Designing an antibody against a Spirochaetales DNA methyltransferase

The starting design is an antibody Fv modelled against a DNA methyltransferase from Spirochaetales, possibly a single domain of the enzyme. Its heavy-chain loops rest against a tryptophan-bearing helix, while its light-chain loops cover an acidic helix and the loop that follows. All structures and binding effects here are computed, not measured.

Target sequence: MSTPSTMAVVDCVRAIPPGRVASYGSIAAMSGNPSGASGARQVARILHSMSRTHNLPWWRVVKKDGSIALSEEGGLDLQRQLLEEEGVAFMEGGRVDMEEFGFY

Starting design: VH: QVQLVQSGSELKKPGASVKVSCKASEYTDNYTLWNWVKQAPGQGFEWMGWITAVGNELTYAQGFTGRFVFSLDTSVSTAYLQISSLKAEDTATYYCANNGNASLAYWGQGTTVTVSS VL: DVVMTQTPPSLPVNPGEPASISCRSSQSLLRSSSYTFLHWYLQKPGQSPQLLIYKGSNRASGVPDRFSGSGSGTDFTLKISWVEAEDVGVYFCSQLRRVARTFGGGTKLEIK

In silico complex, binder last:
């Protein structure tokens, strides 16, 4: 199940410290995966399949513009809650300031 | 709405160890942050750090990176603070706190540890 | 670490009078453009702390509207529009600019 390139993504996600975030694309680049949309989609698939089993800090991964994926609305804003507990602030419009909080 | 019930107060001698428990009255999910906070007699609060089940992550505040160990038993929604090699300066009330609308939204009743010869 | 300076340390008031408590941070608590992680707590005599105001100005559930929080950046204020006997206790602020939380030194509110 886990390839060397998959485990490189896992390691890069695990390395994001509390209070910082990384984009899907930056994780792709840091893990040696293709850059651009294809690498970002690969990171998203790996996070979807492996975050629970590998206890990954998936909430620290956001889109390039600092937006988070739409989640179950109506109070299930778990990613935002987890980020705020680490001191990550959201701008108006619901985006993280990637200049301030970006890790990679 | 979440109640945190801590273990009873303890009197200890220097050099001993103590383990304080903090049990949530309701189920807590794996994303709950279990904070520990120290209040020495007549003093303000010091944040000691937190532990969570996800990622097996924990953070110790500066000054609490040695004799202090956090642990968590998610099967019974209980967090633990262990202090080894107790010193007189460890005499304090220790609180656990869970996150909610703020990082320290729900507080336990406190456990007073007294270290004296 | 961010140092929180809280004033006054003691605040005797008569019932029905307003009260005001100040916290000042050594660094701006403004992260990004829109809000700060500045929270206010009350520890009533013999009780554990309870959350009053979160993120500067939001009242926690069950907190009467006579409590209000304001301020931004480095200067923050908790106001009680009129004090009741049940408000006695120690009020303190906390901050989360980064991972480490720090607290104001507290304000003991007493009835004269």
């Amino acid at each position: 199940m886990s390839t060397p390139s998959t485990m490189a993504v896992v390691d890069c996600v695990r390395a994001i410290p509390p209070g910082r975030v990384a984009s899907y694309g930056s994780i792709a680049a840091m893990s040696g995966n293709p850059s651009g949309a294809s690498g970002a989609r690969q990171v998203a698939r790996i996070l979807h399949s492996m975050s629970r089993t590998h206890n990954l800090p998936w909430w620290r991964v956001v889109k390039k513009d600092g937006s988070i994926a739409l989640s179950e609305e109506g109070g299930l804003d778990l990613q935002r809650q987890l980020l705020e507990e680490e001191g990550v602030a959201f701008m108006e419009g619901g985006r993280v300031d990637m200049e301030e909080f970006g890790f990679y | 709405q979440v109640q945190l019930v801590q273990s009873g107060s303890e009197l200890k001698k220097p050099g001993a160890s103590v383990k304080v428990s903090c049990k949530a009255s309701e189920y807590t999910d794996n994303y709950t942050l279990w904070n520990w906070v120290k209040q020495a007699p007549g003093q303000g609060f010091e944040w000691m750090g937190w532990i969570t089940a996800v990622g097996n992550e924990l953070t110790y505040a500066q000054g609490f990176t040695g004799r202090f160990v956090f642990s968590l038993d998610t099967s019974v929604s209980t967090a633990y603070l262990q202090i080894s090699s107790l010193k007189a300066e460890d005499t304090a009330t220790y609180y656990c706190a869970n996150n909610g609308n703020a990082s320290l939204a729900y507080w336990g009743q406190g456990t007073t540890v007294t270290v004296s010869s | 670490d961010v140092v929180m300076t809280q004033t006054p340390p003691s605040l005797p008031v008569n019932p029905g009078e307003p009260a005001s408590i100040s916290c000042r941070s050594s660094q701006s608590l403004l992260r990004s453009s829109s809000y700060t992680f500045l929270h206010w707590y009350l520890q009533k005599p013999g009780q554990s702390p309870q959350l009053l105001i979160y993120k500067g100005s939001n009242r926690a559930s069950g907190v009467p509207d006579r409590f209000s929080g304001s301020g931004s950046g480095t200067d923050f204020t908790l106001k009680i529009s009129w004090v009741e006997a049940e408000d006695v206790g120690v009020y303190f602020c906390s901050q989360l600019r980064r991972v480490a939380r720090t607290f104001g030194g507290g304000t003991k509110l007493e009835i004269k």

Residues are numbered sequentially along each chain. Heavy-chain Tyr31 lies against target Trp58 and Trp59, and light-chain Phe37 covers target Glu84 and Gly87 to Ala89. Light-chain Lys55 and Arg101 form salt bridges with target Glu84 and Glu85, respectively. Each round makes substitutions in the best design so far and is compared with it.

What does heavy-chain Leu33→Lys + Val54→Ala do? Leu33, in CDR-H1, packs against target Glu85, and Val54, in CDR-H2, against target Trp59. The pair is predicted to improve binding greatly and is carried forward. Lys33 forms a salt bridge with target Glu86, Ala54 still touches Trp59, and the backbone on either side of it hydrogen bonds to target Asn55. A positive charge plausibly suits the acidic helix, and a smaller side chain may let CDR-H2 settle closer, though their contributions cannot be separated.

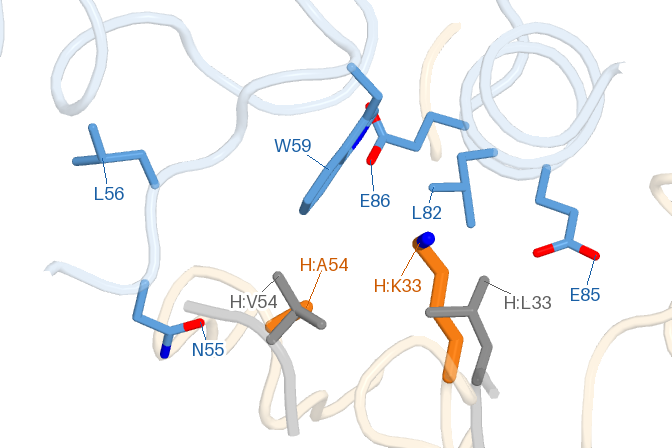
Heavy-chain Leu33→Lys + Val54→Ala near target Trp59, Glu85 and Glu86, with old side chains gray, new ones orange and target residues blue. Each close-up shows one of several predicted models, with close polar atoms joined by dashes; the text counts only contacts that most of the models share.

How does heavy-chain Gly55→Ile + light-chain Arg98→Phe fare? Gly55 shares a backbone hydrogen bond with target Asn55. Arg98, in CDR-L3, bonds to the target Glu100 backbone but sits near the like-charged target Arg20. Predicted binding is sharply reduced. Ile55 packs along target Asn55 to Pro57 and Trp59, while Phe98 finds no lasting partner. The added packing may not repay the lost hydrogen bonds.

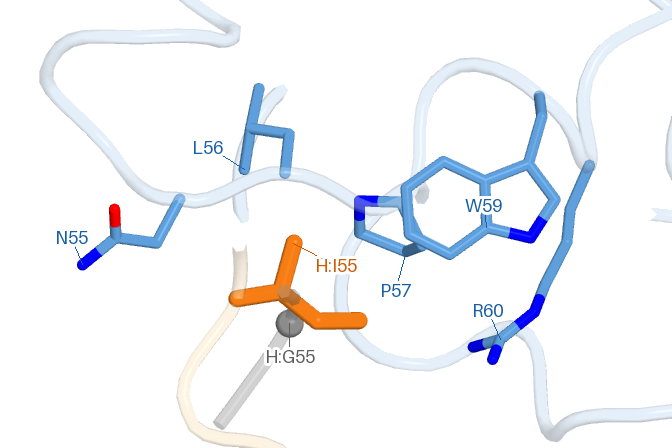
Heavy-chain Gly55→Ile beside target Asn55, Leu56, Pro57 and Trp59.

What about heavy-chain Gly55→Lys + Asn101→His? Gly55 holds its backbone bond to target Asn55, and Asn101, in CDR-H3, only grazes target Glu85. This variant is expected to be a much weaker binder. It has no reliable modelled placement, so contacts cannot explain the result.

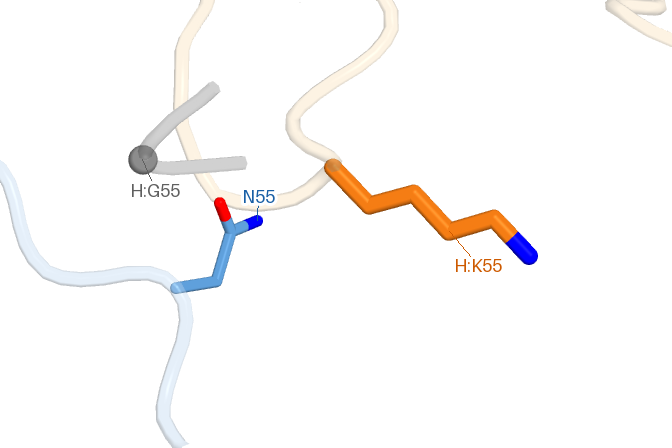
Heavy-chain Gly55→Lys, overlaid on the earlier pose, near target Asn55.

What follows from heavy-chain Ala54→Leu + light-chain Ser33→Gly? Ala54 touches target Trp59, and Ser33, in CDR-L1, touches target Ala89. The combination is predicted to be strongly deleterious. Leu54 reaches target Asn55 as well as Trp59, but the antibody shifts, heavy-chain Ala53 loses its bond to Asn55, and Gly33 makes no persistent contact. Leucine may be pushing CDR-H2 out of position.

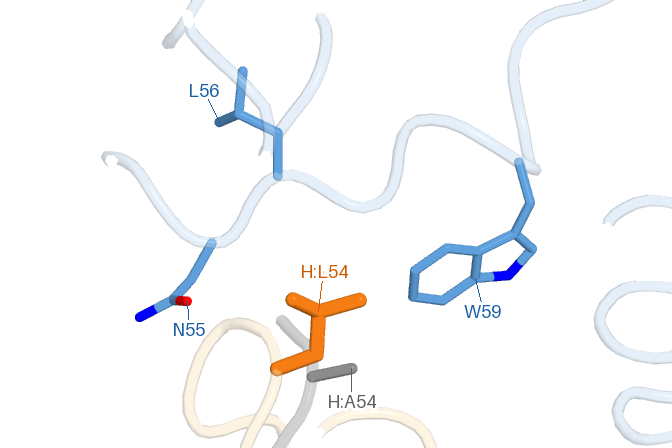
Heavy-chain Ala54→Leu beside target Asn55, Leu56 and Trp59.

How does the interface respond to heavy-chain Glu57→Ser + light-chain Leu96→Tyr? Glu57 touches target Pro18 and pairs with target Arg60, though it lies near the like-charged Glu86. Leu96, in CDR-L3, packs against target Glu85 and Gly87. The substitutions are predicted to impair binding severely, and the complex is too uncertain to read. Serine cannot keep the salt bridge, and tyrosine may be too large; either could matter.

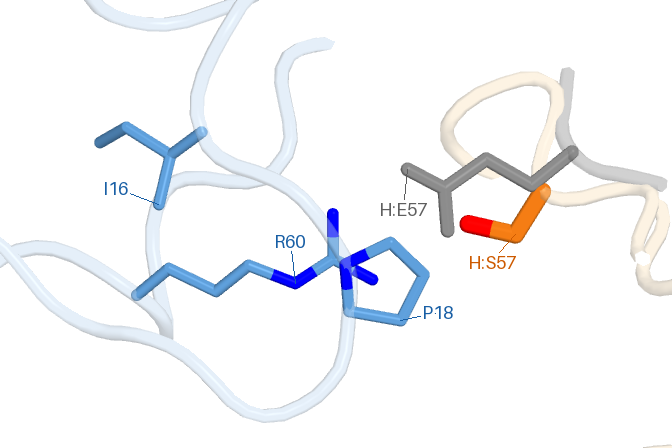
Heavy-chain Glu57→Ser, overlaid on the earlier pose, near target Pro18 and Arg60.

What happens with heavy-chain Ala54→Ser + Gly55→Asp? These neighbors meet target Trp59 and Asn55, respectively. Predicted binding is greatly reduced, with no dependable pose. Added polarity may be unwelcome beside the tryptophan ring, and aspartate restricts the backbone more than glycine does.

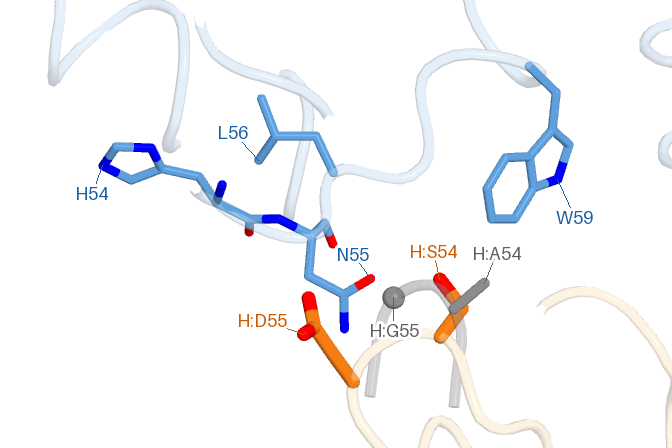
Heavy-chain Ala54→Ser + Gly55→Asp, overlaid on the earlier pose, near target Asn55 and Trp59.

What is the effect of heavy-chain Asn99→Lys + light-chain Leu30→His? Asn99, in CDR-H3, rests against target Glu85, while Leu30, in CDR-L1, just brushes target Glu100. The pair is predicted to weaken binding considerably. No trustworthy arrangement emerges to show why, but a nearby glutamate evidently does not guarantee that adding lysine will help.

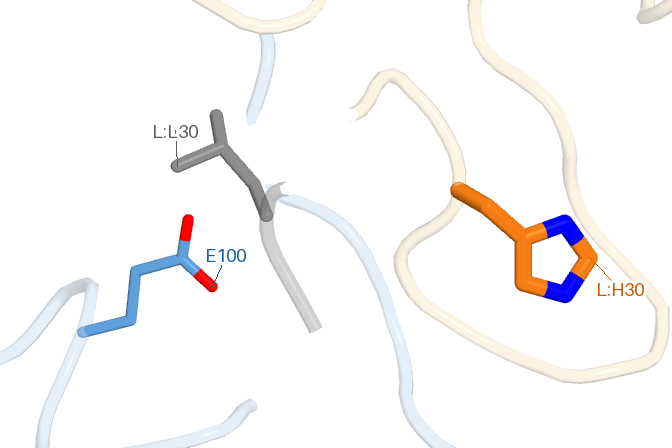
Light-chain Leu30→His, overlaid on the earlier pose, near target Glu100.

What comes of heavy-chain Gly55→Pro + Asn99→Leu? The original residues supply a backbone bond to target Asn55 and packing against target Glu85. The change is predicted to be roughly neutral and is not kept. Leu99 preserves the Glu85 contact. Pro55 packs against target Pro57 and Trp59, while the backbone bonds to Asn55 and the contact from heavy-chain Ala54 disappear. Gains and losses may simply cancel.

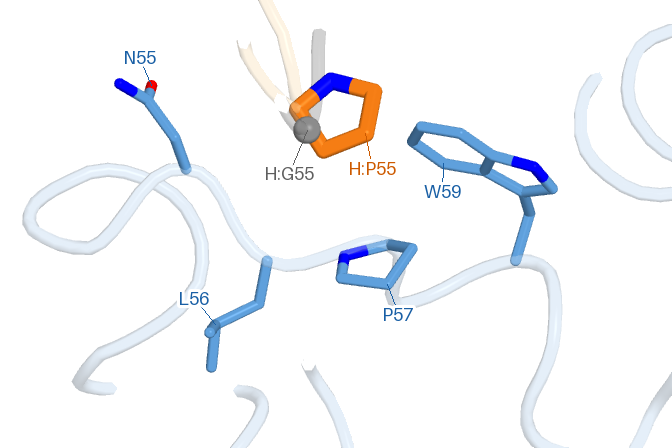
Heavy-chain Gly55→Pro beside target Asn55, Pro57 and Trp59.

How about heavy-chain Ala54→Trp + Gly55→Asn? Again, the residues replaced sit against target Trp59 and Asn55. The result is expected to be a far weaker binder, and its position on the target is unresolved. A bulky indole could crowd a spot where alanine already reaches Trp59.

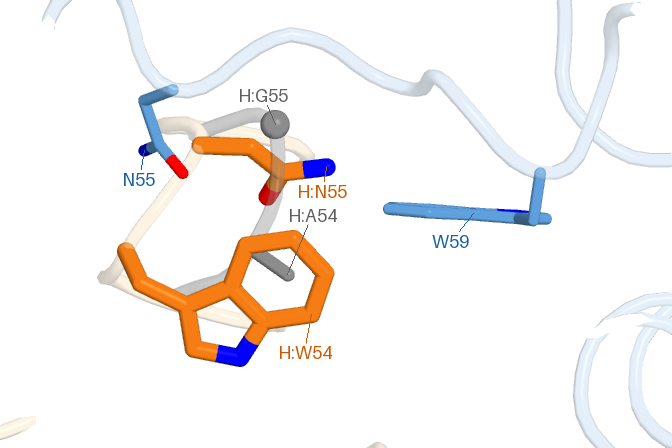
Heavy-chain Ala54→Trp + Gly55→Asn, overlaid on the earlier pose, near target Asn55 and Trp59.

Where does heavy-chain Tyr31→Phe + light-chain Leu96→Ile lead? Tyr31 hydrogen bonds to target Trp58 and packs against it, Trp59, Leu78 and Leu82. Leu96 lies against target Glu85 and Gly87. These substitutions are predicted to be highly deleterious, leaving no credible pose. Both look conservative, but phenylalanine lacks the hydrogen-bonding hydroxyl and isoleucine branches closer to the backbone, so either might spoil the fit.

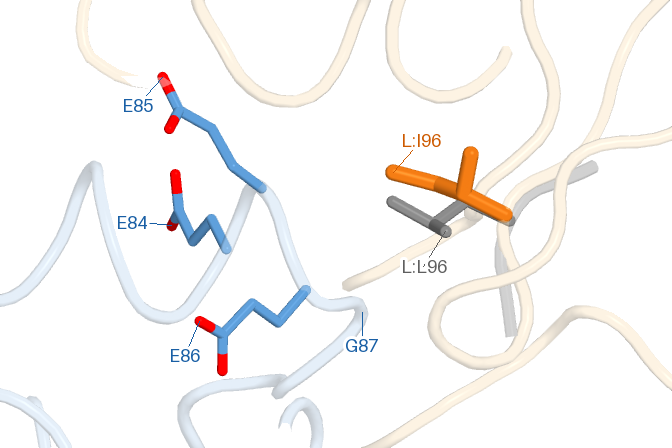
Light-chain Leu96→Ile near target Glu84, Glu85, Glu86 and Gly87.

What does heavy-chain Ala54→Thr + Gly55→Thr bring? Ala54 provides the contact with target Trp59 and Gly55 the bond to target Asn55. Predicted binding is heavily reduced. Without a settled pose the cause is unclear, though adjacent branched side chains might strain this part of CDR-H2.

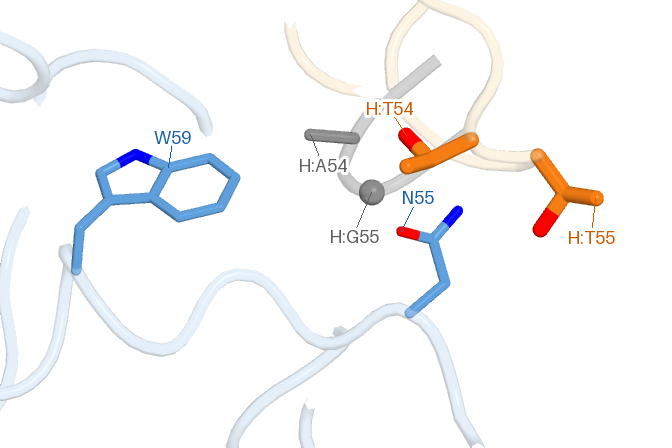
Heavy-chain Ala54→Thr + Gly55→Thr, overlaid on the earlier pose, near target Asn55 and Trp59.

How does light-chain Phe37→Leu + Arg98→Ala turn out? Phe37, in CDR-L1, spans target Glu84, Gly87, Val88 and Ala89, and Arg98 bonds to the target Glu100 backbone. The pair is predicted to impair binding substantially, and the antibody cannot be placed with confidence. Leucine may cover that stretch less well than a flat ring, and alanine cannot make the arginine's side-chain bond.

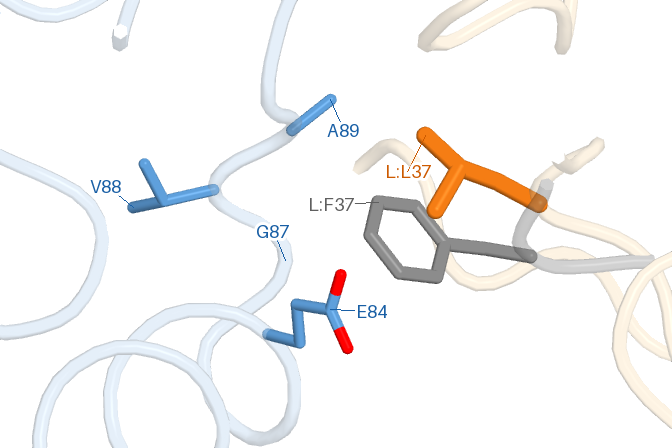
Light-chain Phe37→Leu, overlaid on the earlier pose, near target Glu84 and Gly87 to Ala89.

What of heavy-chain Tyr31→Lys + light-chain Phe37→Pro? Tyr31 sits among the target's tryptophans and leucines, and Phe37 over target Glu84 and the following loop. This is expected to be a much weaker binder. Lys31 still touches target Trp58, Trp59 and Leu82, but loses Leu78 and the hydrogen bond, while Pro37 makes no stable contact. New bonds from light-chain Ser34 to target Phe90 apparently cannot replace the aromatic packing.

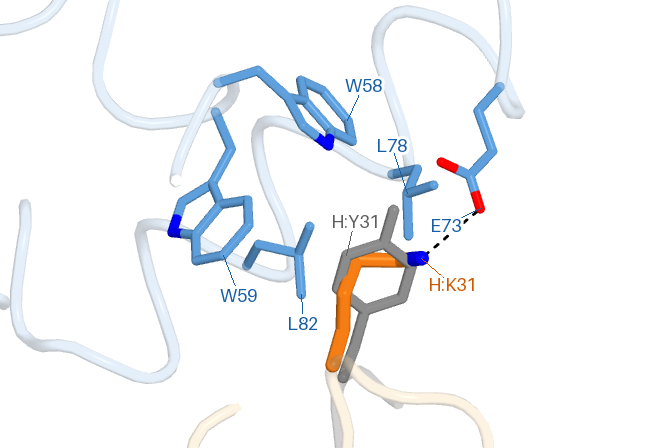
Heavy-chain Tyr31→Lys among target Trp58, Trp59, Leu78 and Leu82.

What changes with heavy-chain Gly55→Thr + light-chain Leu30→Tyr? Gly55 bonds to the target Asn55 backbone, and Leu30 scarcely reaches target Glu100. The pair is predicted to strengthen binding and becomes the best design so far. Thr55 packs against target Pro57 and Trp59. Tyr30 hydrogen bonds to the target Gly87 backbone and packs against Gly87, Ala89, Glu100 and Phe101. Its ring plausibly fills underused space, although it is not tested alone.

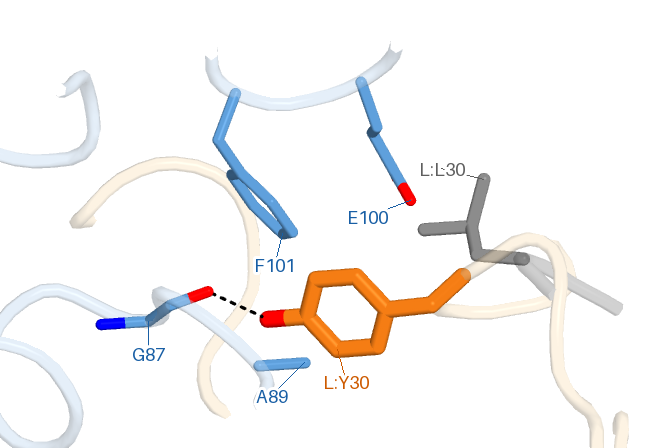
Light-chain Leu30→Tyr among target Gly87, Ala89, Glu100 and Phe101.

What results from heavy-chain Thr55→Ser + light-chain Phe37→Val? Thr55 touches target Pro57 and Trp59, and Phe37 still covers target Glu84 and Gly87 to Ala89. Predicted binding is reduced, so the previous design stays. Ser55 keeps the packing and adds a backbone bond to target Asn55, whereas Val37 loses steady contact. The missing ring is therefore the likelier cause.

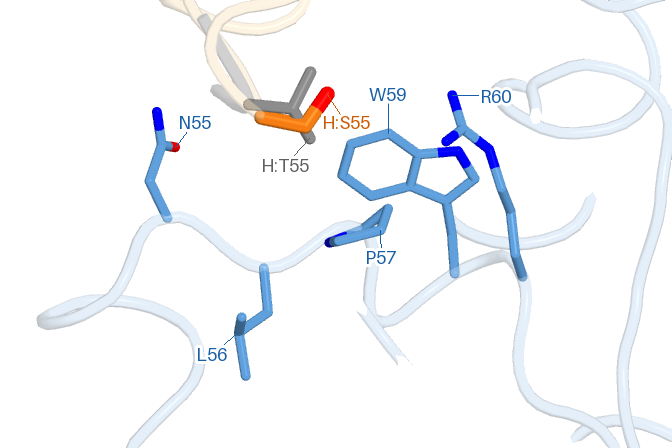
Heavy-chain Thr55→Ser beside target Asn55, Pro57 and Trp59.

What does heavy-chain Thr55→Gly + light-chain Ser32→Arg do? Thr55 lies against target Pro57 and Trp59, while Ser32, in CDR-L1, has no regular partner. The combination is predicted to be beneficial and is carried forward. Gly55 regains a backbone bond to target Asn55, which heavy-chain Asn56 now also engages. Arg32 packs against target Met91 and takes over salt bridges to Asp97 and Glu99 from light-chain Arg31. Either the restored bonding or the repositioned charge could account for the gain.

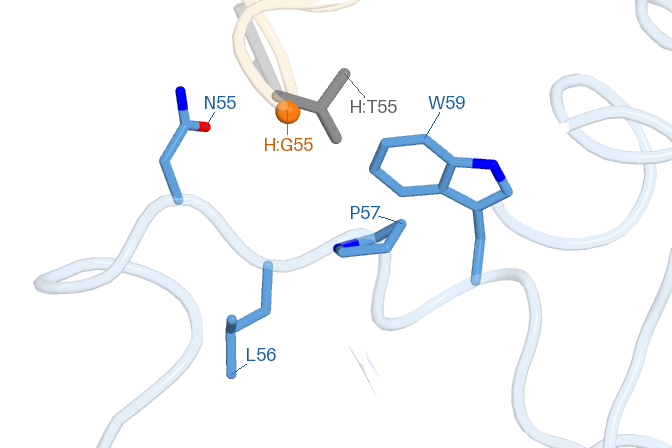
Heavy-chain Thr55→Gly beside target Asn55, Pro57 and Trp59.

How does light-chain Arg32→Pro + Tyr35→Pro fare? Arg32 engages target Met91, Asp97 and Glu99. Tyr35 hydrogen bonds to target Glu84 and the Phe90 backbone, and packs against Glu84 and Ala89. Predicted binding is essentially unchanged, and the pair is not adopted. Both prolines make only glancing contact, and light-chain Tyr30 loses packing. However, light-chain Arg31 pairs with target Glu100 and light-chain Ser33 gains a backbone bond to target Glu92, so CDR-L1 may compensate by rearranging.

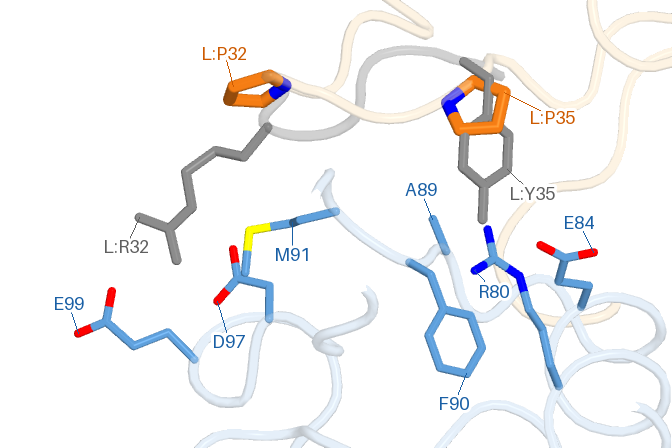
Light-chain Arg32→Pro + Tyr35→Pro near target Glu84, Phe90, Met91, Asp97 and Glu99.

The best design overall carries heavy-chain Leu33→Lys + Val54→Ala and light-chain Leu30→Tyr + Ser32→Arg, with heavy-chain Gly55 restored. It has a confidently modelled interface and is expected to be a much stronger binder than the starting design.

Final design: VH: QVQLVQSGSELKKPGASVKVSCKASEYTDNYTKWNWVKQAPGQGFEWMGWITAAGNELTYAQGFTGRFVFSLDTSVSTAYLQISSLKAEDTATYYCANNGNASLAYWGQGTTVTVSS VL: DVVMTQTPPSLPVNPGEPASISCRSSQSLYRRSSYTFLHWYLQKPGQSPQLLIYKGSNRASGVPDRFSGSGSGTDFTLKISWVEAEDVGVYFCSQLRRVARTFGGGTKLEIK

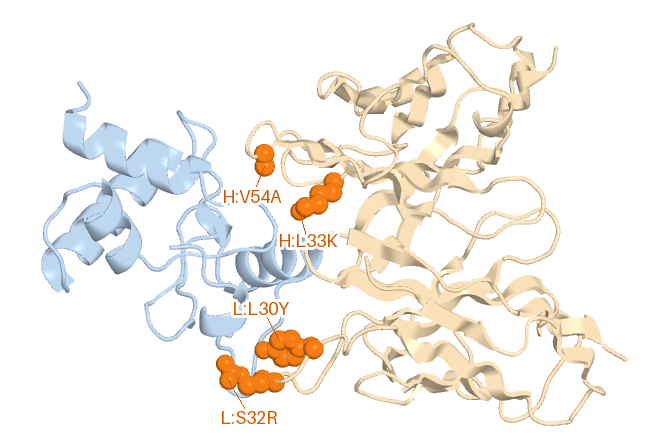
The whole final complex, with the target pale blue, the binder pale orange and side chains that differ from the start as orange spheres.

What does this target want from a binder? The predictions favor aromatic rings on its exposed packing surfaces: heavy-chain Tyr31 against target Trp58, Trp59, Leu78 and Leu82, light-chain Phe37 over target Glu84 and Gly87 to Ala89, and light-chain Tyr30 against target Ala89, Glu100 and Phe101. They also favor well-placed complementary charges. Heavy-chain Lys33 pairs with target Glu85 in the final model, light-chain Lys55 with target Glu84, and heavy-chain Glu57 with target Arg60. Light-chain Arg32 suits target Asp97 and Glu99, though it and light-chain Tyr35 appear replaceable together.

Near target Asn55 and Trp59, the predictions favor a compact CDR-H2 that can bond through its backbone, with alanine at heavy-chain position 54 and glycine at 55, although threonine and proline at 55 are tolerated in some combinations. They argue against larger or polar residues at heavy-chain 54, and against replacing heavy-chain Tyr31 or light-chain Phe37, Leu96 or Arg98. Because every substitution comes paired with another, these preferences remain inferences from the overall pattern.